The target is a DUF6984 domain-containing protein from Bacteroidota.

Target sequence: MAERREVREEELVLVKHLIQLGGENPSDFELPMMVDDYENAVMGSINFTEPEKSPYKGDIVQVVYRDVDRVPVVITLTKNENNEILDMDFWKKDFSKLQQYPKPEDVQIFNNNGLV

Starting nanobody, numbered sequentially along the chain: QVQLVESGGGLVQAGGSLRLSCAVSGRTSSIQAMGWFRQAPGKEREFVAGISSDGIFTYVADSAKGRFTISRDNAKNSVYLQMDSLKPEDTALYYCAARLRRSLEALAKEEGNDYWGQGTQVTVSS

In silico complex, binder last:
């Protein structure tokens, strides 16, 4: 497991946007400056808070955009029972490498009630 | 705090089907993703399929695409691997795995999982 790294500005901008899209206020969350990007992961997922400290509680929001290769990417922002951000998780449909990190204006709310 | 128990393995002829089950107990609400790995004799353990806790996102390894389907039943706290059109090269010890974080990409890596079952043997005869 790789050590945590400093969060990138584009990641901070995106996570704050996602909190707002989920109907919450970014100022209500303490965002860690050190994240785990899962060494060798290529789709862009990062972890803010260790799950061992406080377990997953629920999803703040799910959004979708198309990467430059036109493959859909769903991003899920989650929180723990202490109301801290857990993961900003990227699921790219074909599991290929993320080619372009999204800007806030590129994403829209994802609604897929049980569809695979 | 989480226990995983696989079942459903056995001997089957090529072309046949099996359904593996993974029963989950303990602190099941903390699990965000689950999957199946397999290890054939003399080979490294490899990812087969994964599913997010909400059941929406799945991923099946290329070697199993079109033949294997992962699903879950939240009422029974169980994850299933439906294996169809089995081939002798599918012979392996199949493991259930679970993680406390959402990412299916990280689930697909052996080191990305927090809990493991003991495995169930699948043998496909020609």
């Amino acid at each position: 497991m790789a050590e945590r790294r400093e969060v990138r500005e584009e990641e901070l901008v995106l996570v704050k946007h996602l909190i707002q899209l989920g109907g919450e206020n970014p100022s209500d969350f303490e965002l860690p400056m050190m994240v785990d990007d899962y060494e060798n992961a290529v789709m862009g997922s990062i972890n803010f808070t260790e799950p061992e400290k406080s377990p997953y509680k629920g999803d703040i929001v799910q959004v979708v955009y198309r990467d430059v290769d036109r493959v859909p990417v769903v991003i899920t922002l989650t929180k723990n029972e202490n109301n801290e951000i857990l993961d900003m998780d990227f699921w790219k449909k074909d599991f290929s490498k993320l080619q372009q990190y999204p800007k806030p204006e590129d994403v829209q709310i994802f609604n897929n009630n049980g569809l695979v | 705090q989480v226990q995983l128990v696989e079942s459903g393995g056995g001997l089957v002829q090529a072309g046949g089907s099996l359904r593996l089950s993974c029963a989950v107990s303990g602190r099941t609400s903390s699990i965000q993703a689950m999957g199946w790995f397999r290890q054939a004799p003399g080979k490294e353990r490899e990812f087969v399929a994964g599913i997010s806790s909400d059941g929406i996102f799945t991923y099946v390894a290329d070697s199993a695409k079109g033949r294997f389907t992962i699903s879950r039943d939240n009422a029974k706290n169980s994850v299933y691997l439906q294996m169809d059109s089995l081939k002798p090269e599918d012979t392996a010890l199949y493991y259930c795995a679970a993680r406390l974080r959402r990412s299916l990409e990280a689930l697909a890596k052996e080191e990305g999982n927090d809990y493991w079952g003991q495995g169930t043997q699948v043998t496909v005869s020609s």

All structures and binding outcomes here are computational predictions, not measurements.

The first variant, F57->P in the binder's CDR2, is predicted to be very harmful. In the starting design, our initial reference, F57 lies against target Q62, V74, W91 and F110, a largely hydrophobic patch of strand residues. With proline, the nanobody cannot be placed reliably. Lost side-chain packing and a constrained backbone could both contribute.

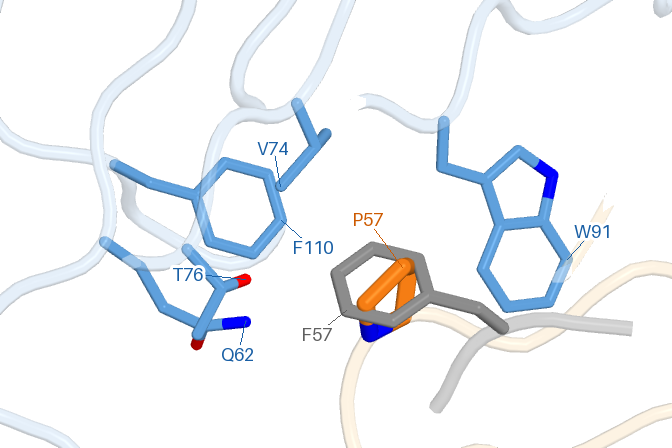
F57->P, with the old side chain in gray, the new one in orange, and target Q62, V74, W91 and F110 in blue. Here and below, any dashes link polar atoms that lie close in one sampled model; the discussion ignores those that don't recur across predictions.

Combining Y59->S in CDR2 with L100->R and S103->G in CDR3 gives a much poorer predicted binder. Position 59 still touches target F95, and 103 keeps its backbone hydrogen bond to target D89, while 100 trades packing on target P51 for a salt bridge to E52. Nearby, binder R101 loses its salt bridge to target D36, and binder R102 its backbone hydrogen bond to target D87. The blame cannot be apportioned from this variant.

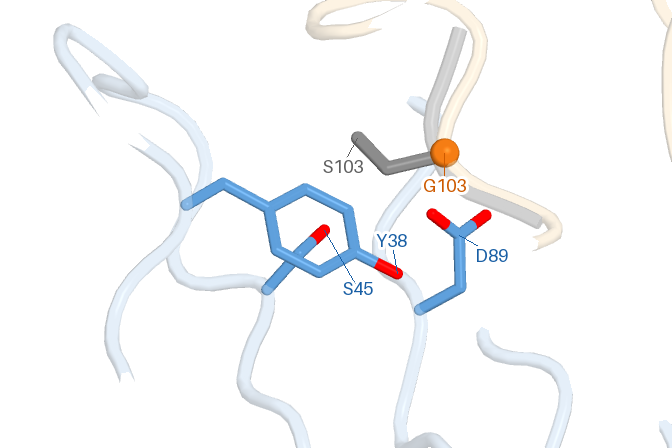
S103->G beside target Y38, S45 and D89.

F57->L is predicted to be strongly beneficial, and this variant becomes the reference. Leucine keeps the contacts with target V74 and W91 but gives up Q62 and F110. Binder I56 now packs against target F110, and binder T58 gains a backbone hydrogen bond to target W91. The smaller hydrophobic side chain probably lets CDR2 settle more snugly against the strands.

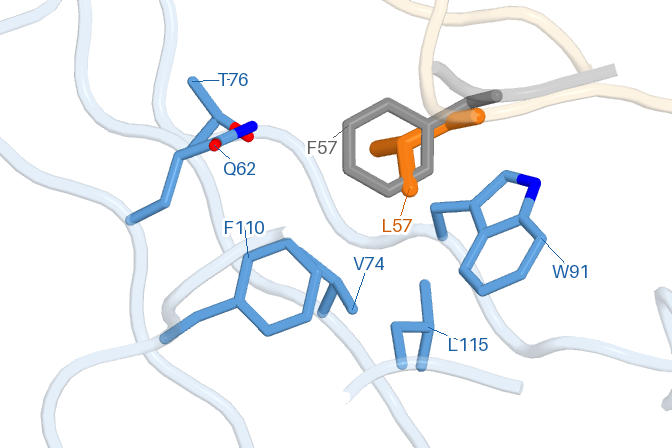
F57->L among target Q62, V74, W91 and F110.

Together, S30->N in CDR1 and D54->S and L57->R in CDR2 are predicted to be highly deleterious. In the reference, S30 grazes target P55 and Y56, D54 hydrogen-bonds to target Q62 near the like-charged D59, and L57 covers target V74 and W91. The variant has no dependable pose. Putting a charge on that hydrophobic patch is a plausible cause, though it is not isolated.

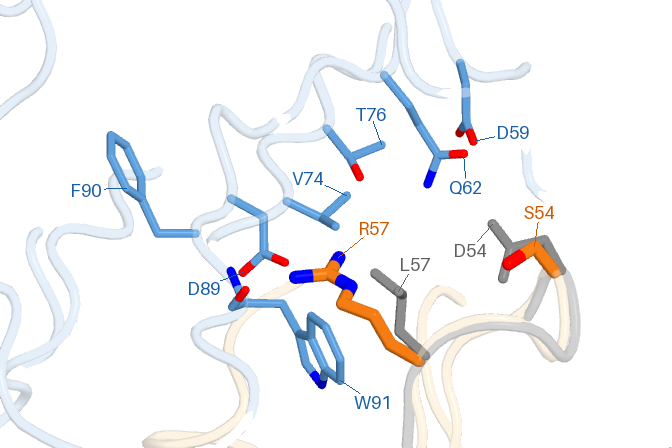
L57->R and D54->S, laid onto the reference pose, with target D59, Q62, V74 and W91.

S53->F in CDR2 makes a poorer predicted binder. The serine only brushes target Y56, and the phenylalanine finds no consistent partner. The ring seems to add bulk to the loop without adding any packing.

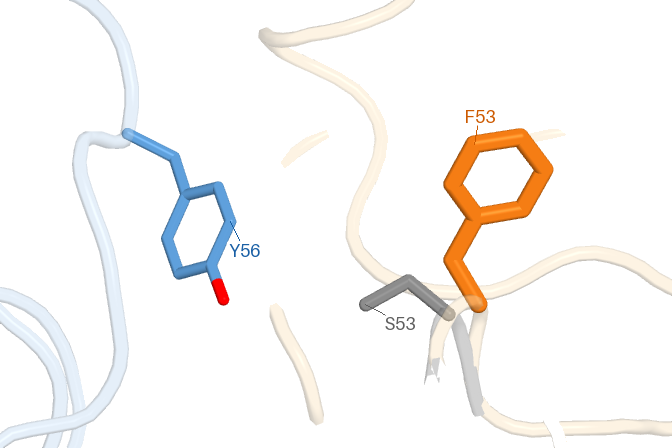
S53->F near target Y56.

The variant with D54->S and I56->L in CDR2 and E105->M in CDR3 is a far poorer predicted binder. In the reference, D54 bonds to target Q62, I56 rests on target F110 and N112, and E105 packs against target A41 and M43 while hydrogen-bonding to the backbone of V42 and M43. Methionine cannot reproduce a carboxylate's bonds, but with three substitutions and no trustworthy pose, the cause stays open.

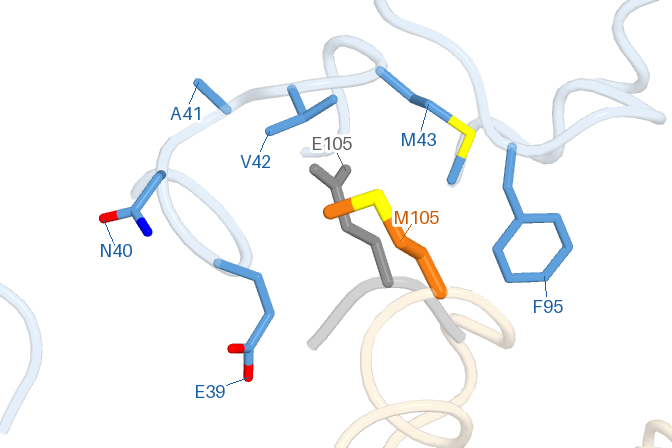
E105->M beside target A41, V42, M43 and F95.

On its own, E105->F is predicted to be very harmful. The ring packs against target V42 and M43, but the hydrogen bonds to their backbone disappear, as does the backbone bond between binder R102 and target D87. Despite its hydrophobic side chains, this target loop appears to need an acceptor for its backbone NH groups.

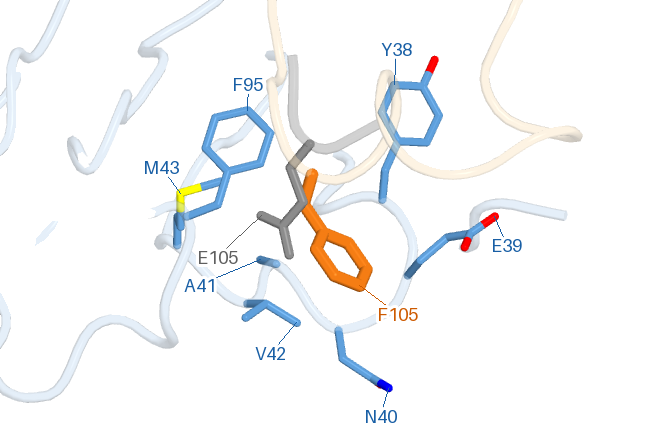
E105->F with target Y38, A41, V42 and M43.

S103->G, now taken alone, is predicted to be deleterious. The backbone hydrogen bond to target D89 survives, while binder R101 loses its salt bridge to target D36. Glycine may loosen a stretch of CDR3 that positions its neighbors, which could also account for part of the larger loss in the earlier combination.

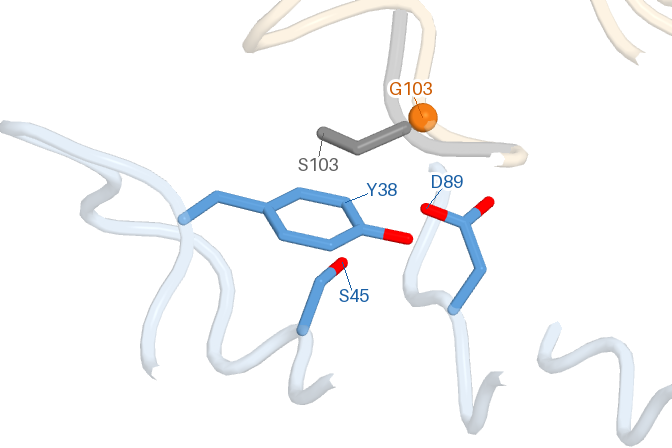
S103->G next to target Y38, S45 and D89.

In CDR1, S29->F is predicted to be harmful. Serine has only glancing contact with target Y56, and phenylalanine merely skims Y56 and E81, so the ring probably stays largely exposed. Binder K109 gains a hydrogen bond to the backbone of target N40, and the contacts offer no clear explanation for the loss.

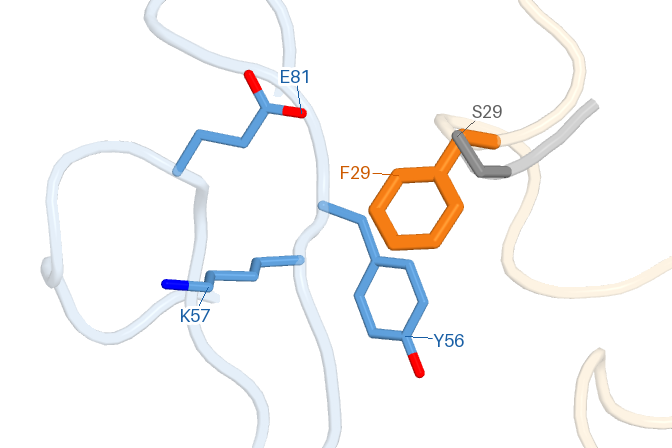
S29->F near target Y56, K57 and E81.

R101->Q in CDR3 is predicted to be neutral, and the reference keeps arginine. Glutamine gives up the salt bridge to target D36 and the packing on N47, but stays against target Y38 and P51 and adds a hydrogen bond to Y38. It also removes a positive charge close to target R4, so gains and losses plausibly cancel.

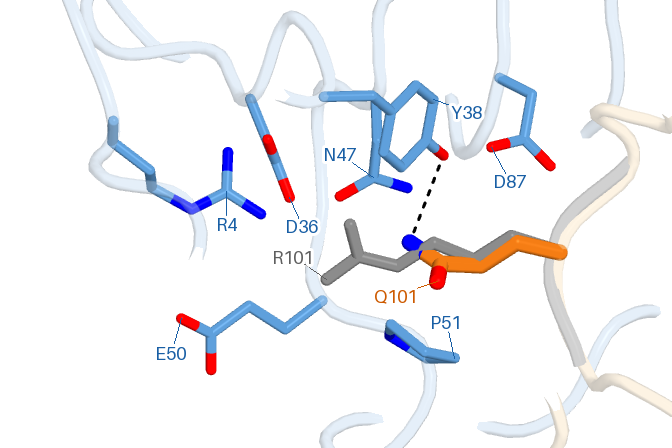
R101->Q among target R4, D36, Y38, N47 and P51.

With E105->Y, the nanobody is a poorer predicted binder. Tyrosine lies against target V42, M43 and F95, and binder Y59 gains contact with target D94. However, the glutamate's hydrogen bonds to the target backbone are gone, along with the salt bridge from binder R101 to target D36 and the backbone bond from binder R102 to target D87. The extra packing may explain why tyrosine costs less than phenylalanine, but neither ring makes up for the carboxylate.

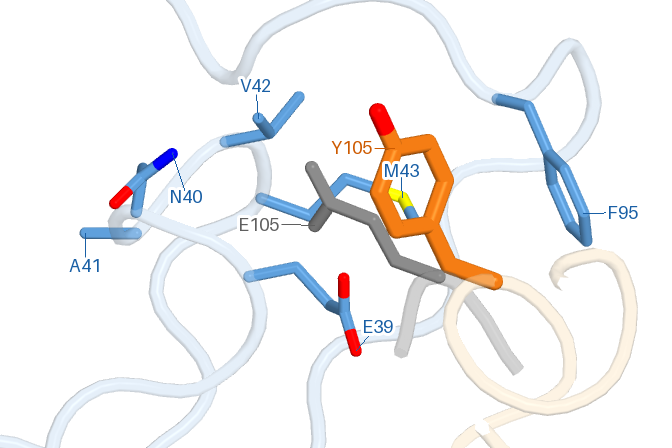
E105->Y beside target A41, V42, M43 and F95.

S52->T in CDR2 is predicted to be helpful and joins L57 in the reference. Neither serine nor threonine makes a lasting contact with the target, so the interface does not explain the gain. A beta-branched side chain might steady the loop from within.

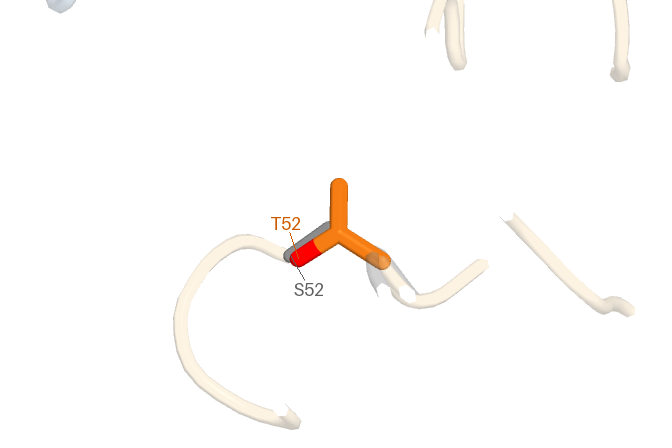
S52->T, with no target residue close enough to be drawn.

The CDR1 substitution I31->V is predicted to be harmless, but brings no gain and is not kept. Both side chains only just reach target Y56, so trimming one carbon presumably removes little that the interface uses.

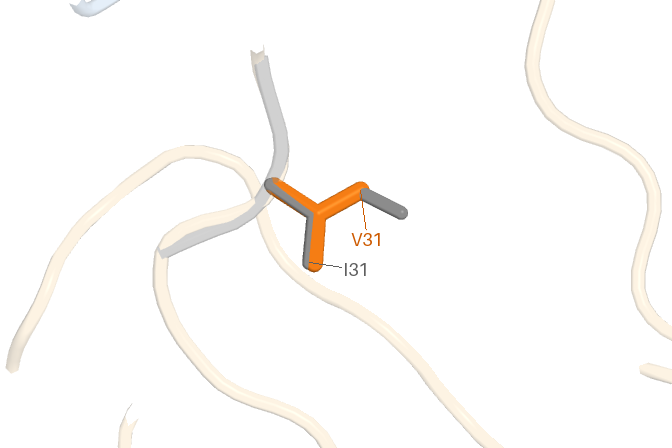
I31->V, with no target residue within drawing distance.

K109->Q in CDR3 is predicted to be neutral, leaving the reference unchanged. The lysine's hydrogen bond to the backbone of target E39 is lost, and glutamine finds no steady replacement. That bond may be worth little, or its loss may be offset because binder R101 no longer sits near the like-charged target R4.

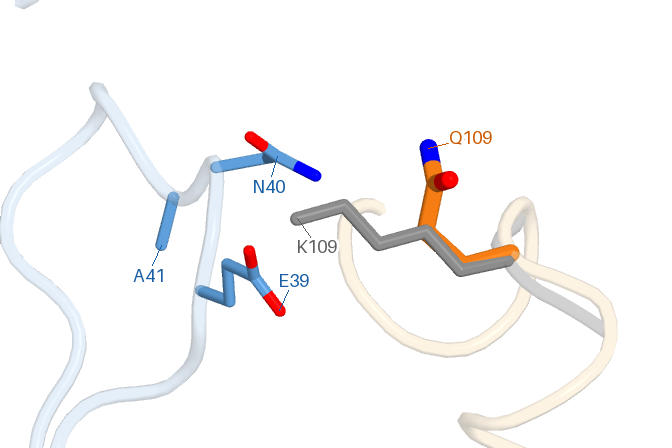
K109->Q near target E39, N40 and A41.

R102->N in CDR3 yields a much poorer predicted binder. The arginine forms a salt bridge with target D59, a hydrogen bond to target Y56 and a backbone hydrogen bond to target D87, and packs against D87 and D89. With asparagine, no convincing pose emerges. A short, neutral side chain probably lacks both the reach and the charge for this acidic site.

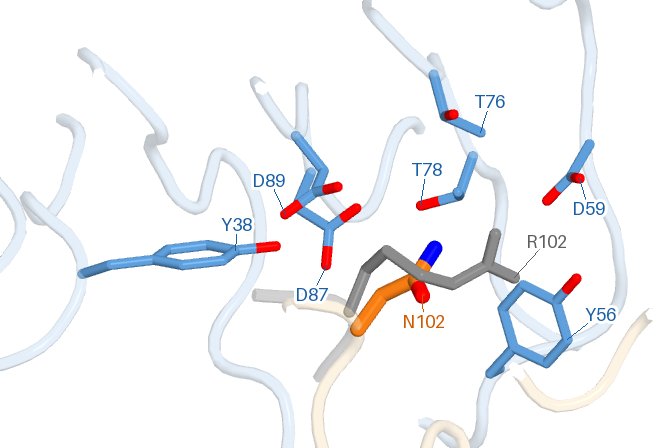
R102->N among target Y56, D59, D87 and D89.

T58->S in CDR2, together with R99->S and K109->Q in CDR3, is predicted to be beneficial, and all three enter the reference. S58 retains the backbone hydrogen bond to target W91, S99 drops the arginine's faint contact with target Y38, and Q109 now packs against that ring. Binder Y59 gains contact with target D94, while binder Q32 loses a hydrogen bond to target D87. Binder R101 leaves target R4 and D36 to pack on D87 and bond to the backbone of T49. Since K109->Q alone is predicted to be neutral, the gain presumably involves the other substitutions or the combination.

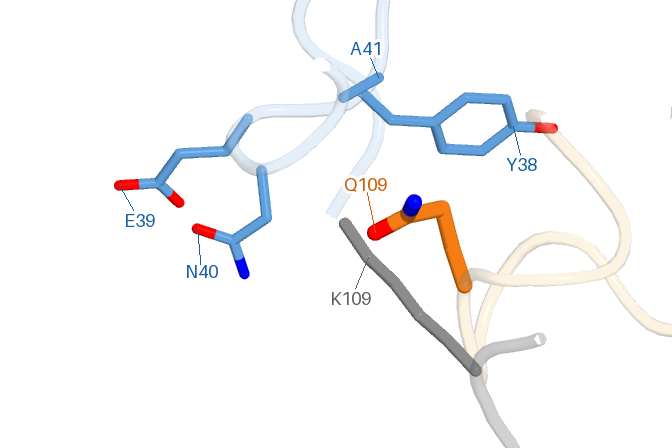
K109->Q with target Y38, E39, N40 and A41.

Pairing L57->P with the reversions T52->S and S58->T is predicted to be strongly deleterious. Position 52 still makes no steady contact. Proline keeps target W91 but loses V74, and position 58 loses its backbone hydrogen bond to W91. Binder I56 also leaves target F110 and N112, and binder Y59 leaves target D94. Proline is the likeliest reason CDR2 loosens, because an earlier reference makes that backbone bond with both S52 and T58, although the reversions may add to the cost.

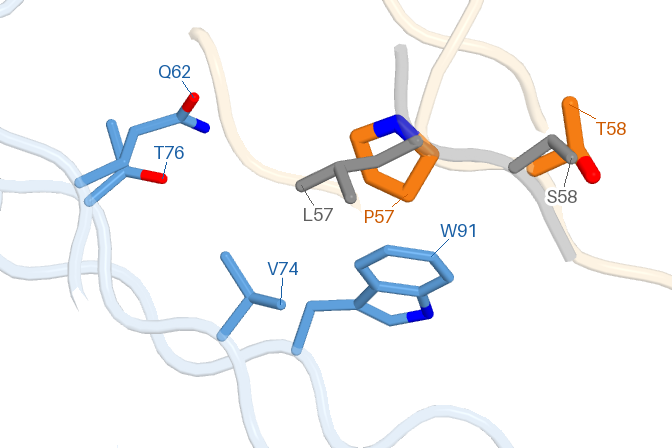
L57->P and S58->T beside target Q62, V74, T76 and W91.

The CDR3 variant L100->I, L104->I and E105->R is a far poorer predicted binder. Position 100 shifts from target P51 to Y56, and 104 keeps target W91 but loses F95. In the current reference, E105 hydrogen-bonds to the target backbone from V42 through S45 and to the S45 side chain. Arginine abandons these bonds for a salt bridge to target D89 and packing on Y38, M43 and W91. Some packing appears elsewhere, but binder S58 loses its backbone bond to target W91. Losing the glutamate's network is a likely cause, consistent with the other substitutions at 105, though the isoleucines cannot be cleared.

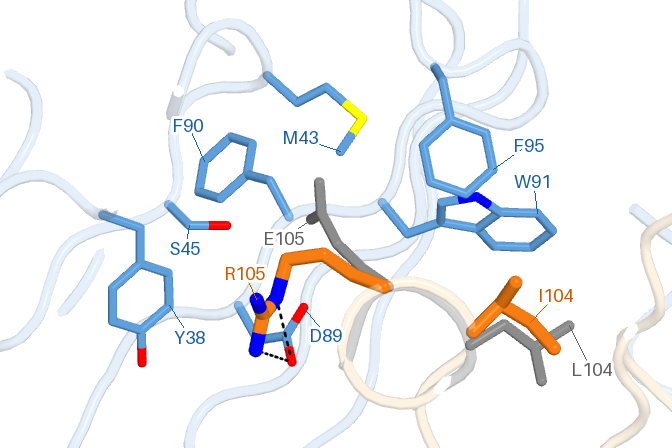
E105->R and L104->I, with the old binder laid onto the new pose, among target Y38, M43, D89, W91 and F95.

The best design overall carries S52->T, F57->L, T58->S, R99->S and K109->Q. It is a much better predicted binder than the starting nanobody, and its interface is modelled with confidence.

Final sequence: QVQLVESGGGLVQAGGSLRLSCAVSGRTSSIQAMGWFRQAPGKEREFVAGITSDGILSYVADSAKGRFTISRDNAKNSVYLQMDSLKPEDTALYYCAASLRRSLEALAQEEGNDYWGQGTQVTVSS

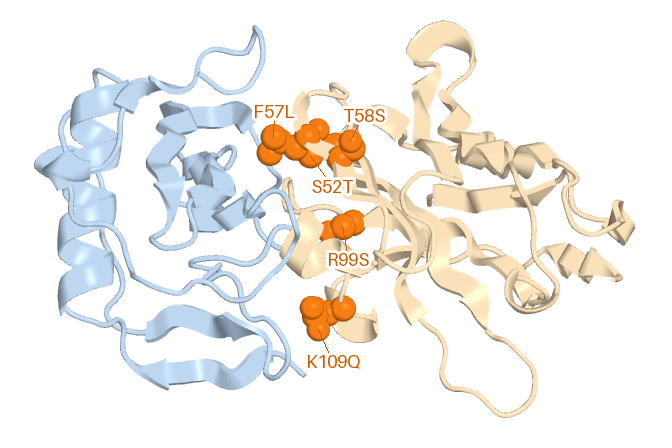
The final complex, with the target in pale blue, the binder in pale orange and the side chains that differ from the start as orange spheres.

Against this target, the predictions favor charged anchors in CDR3 and compact hydrophobic packing in CDR2. Binder position 105 does best as glutamate, accepting hydrogen bonds from the target's V42 to S45 loop, and 102 as arginine, reaching target D59 and Y56. Leucine at 57 suits target V74 and W91 better than phenylalanine, with binder I56 on target F110 and the backbone at binder 58 bonded to target W91. Binder Y59 and L104 cover target F95, though neither is tested alone. Threonine is favored at binder 52 without touching the target, and S58, S99 and Q109 are favored as a group. The binder tolerates valine at 31 and glutamine at 101. The predictions argue against proline at 57, glycine at 103, phenylalanine at the peripheral positions 29 and 53, asparagine at 102, and trading the carboxylate at 105 for hydrophobic bulk.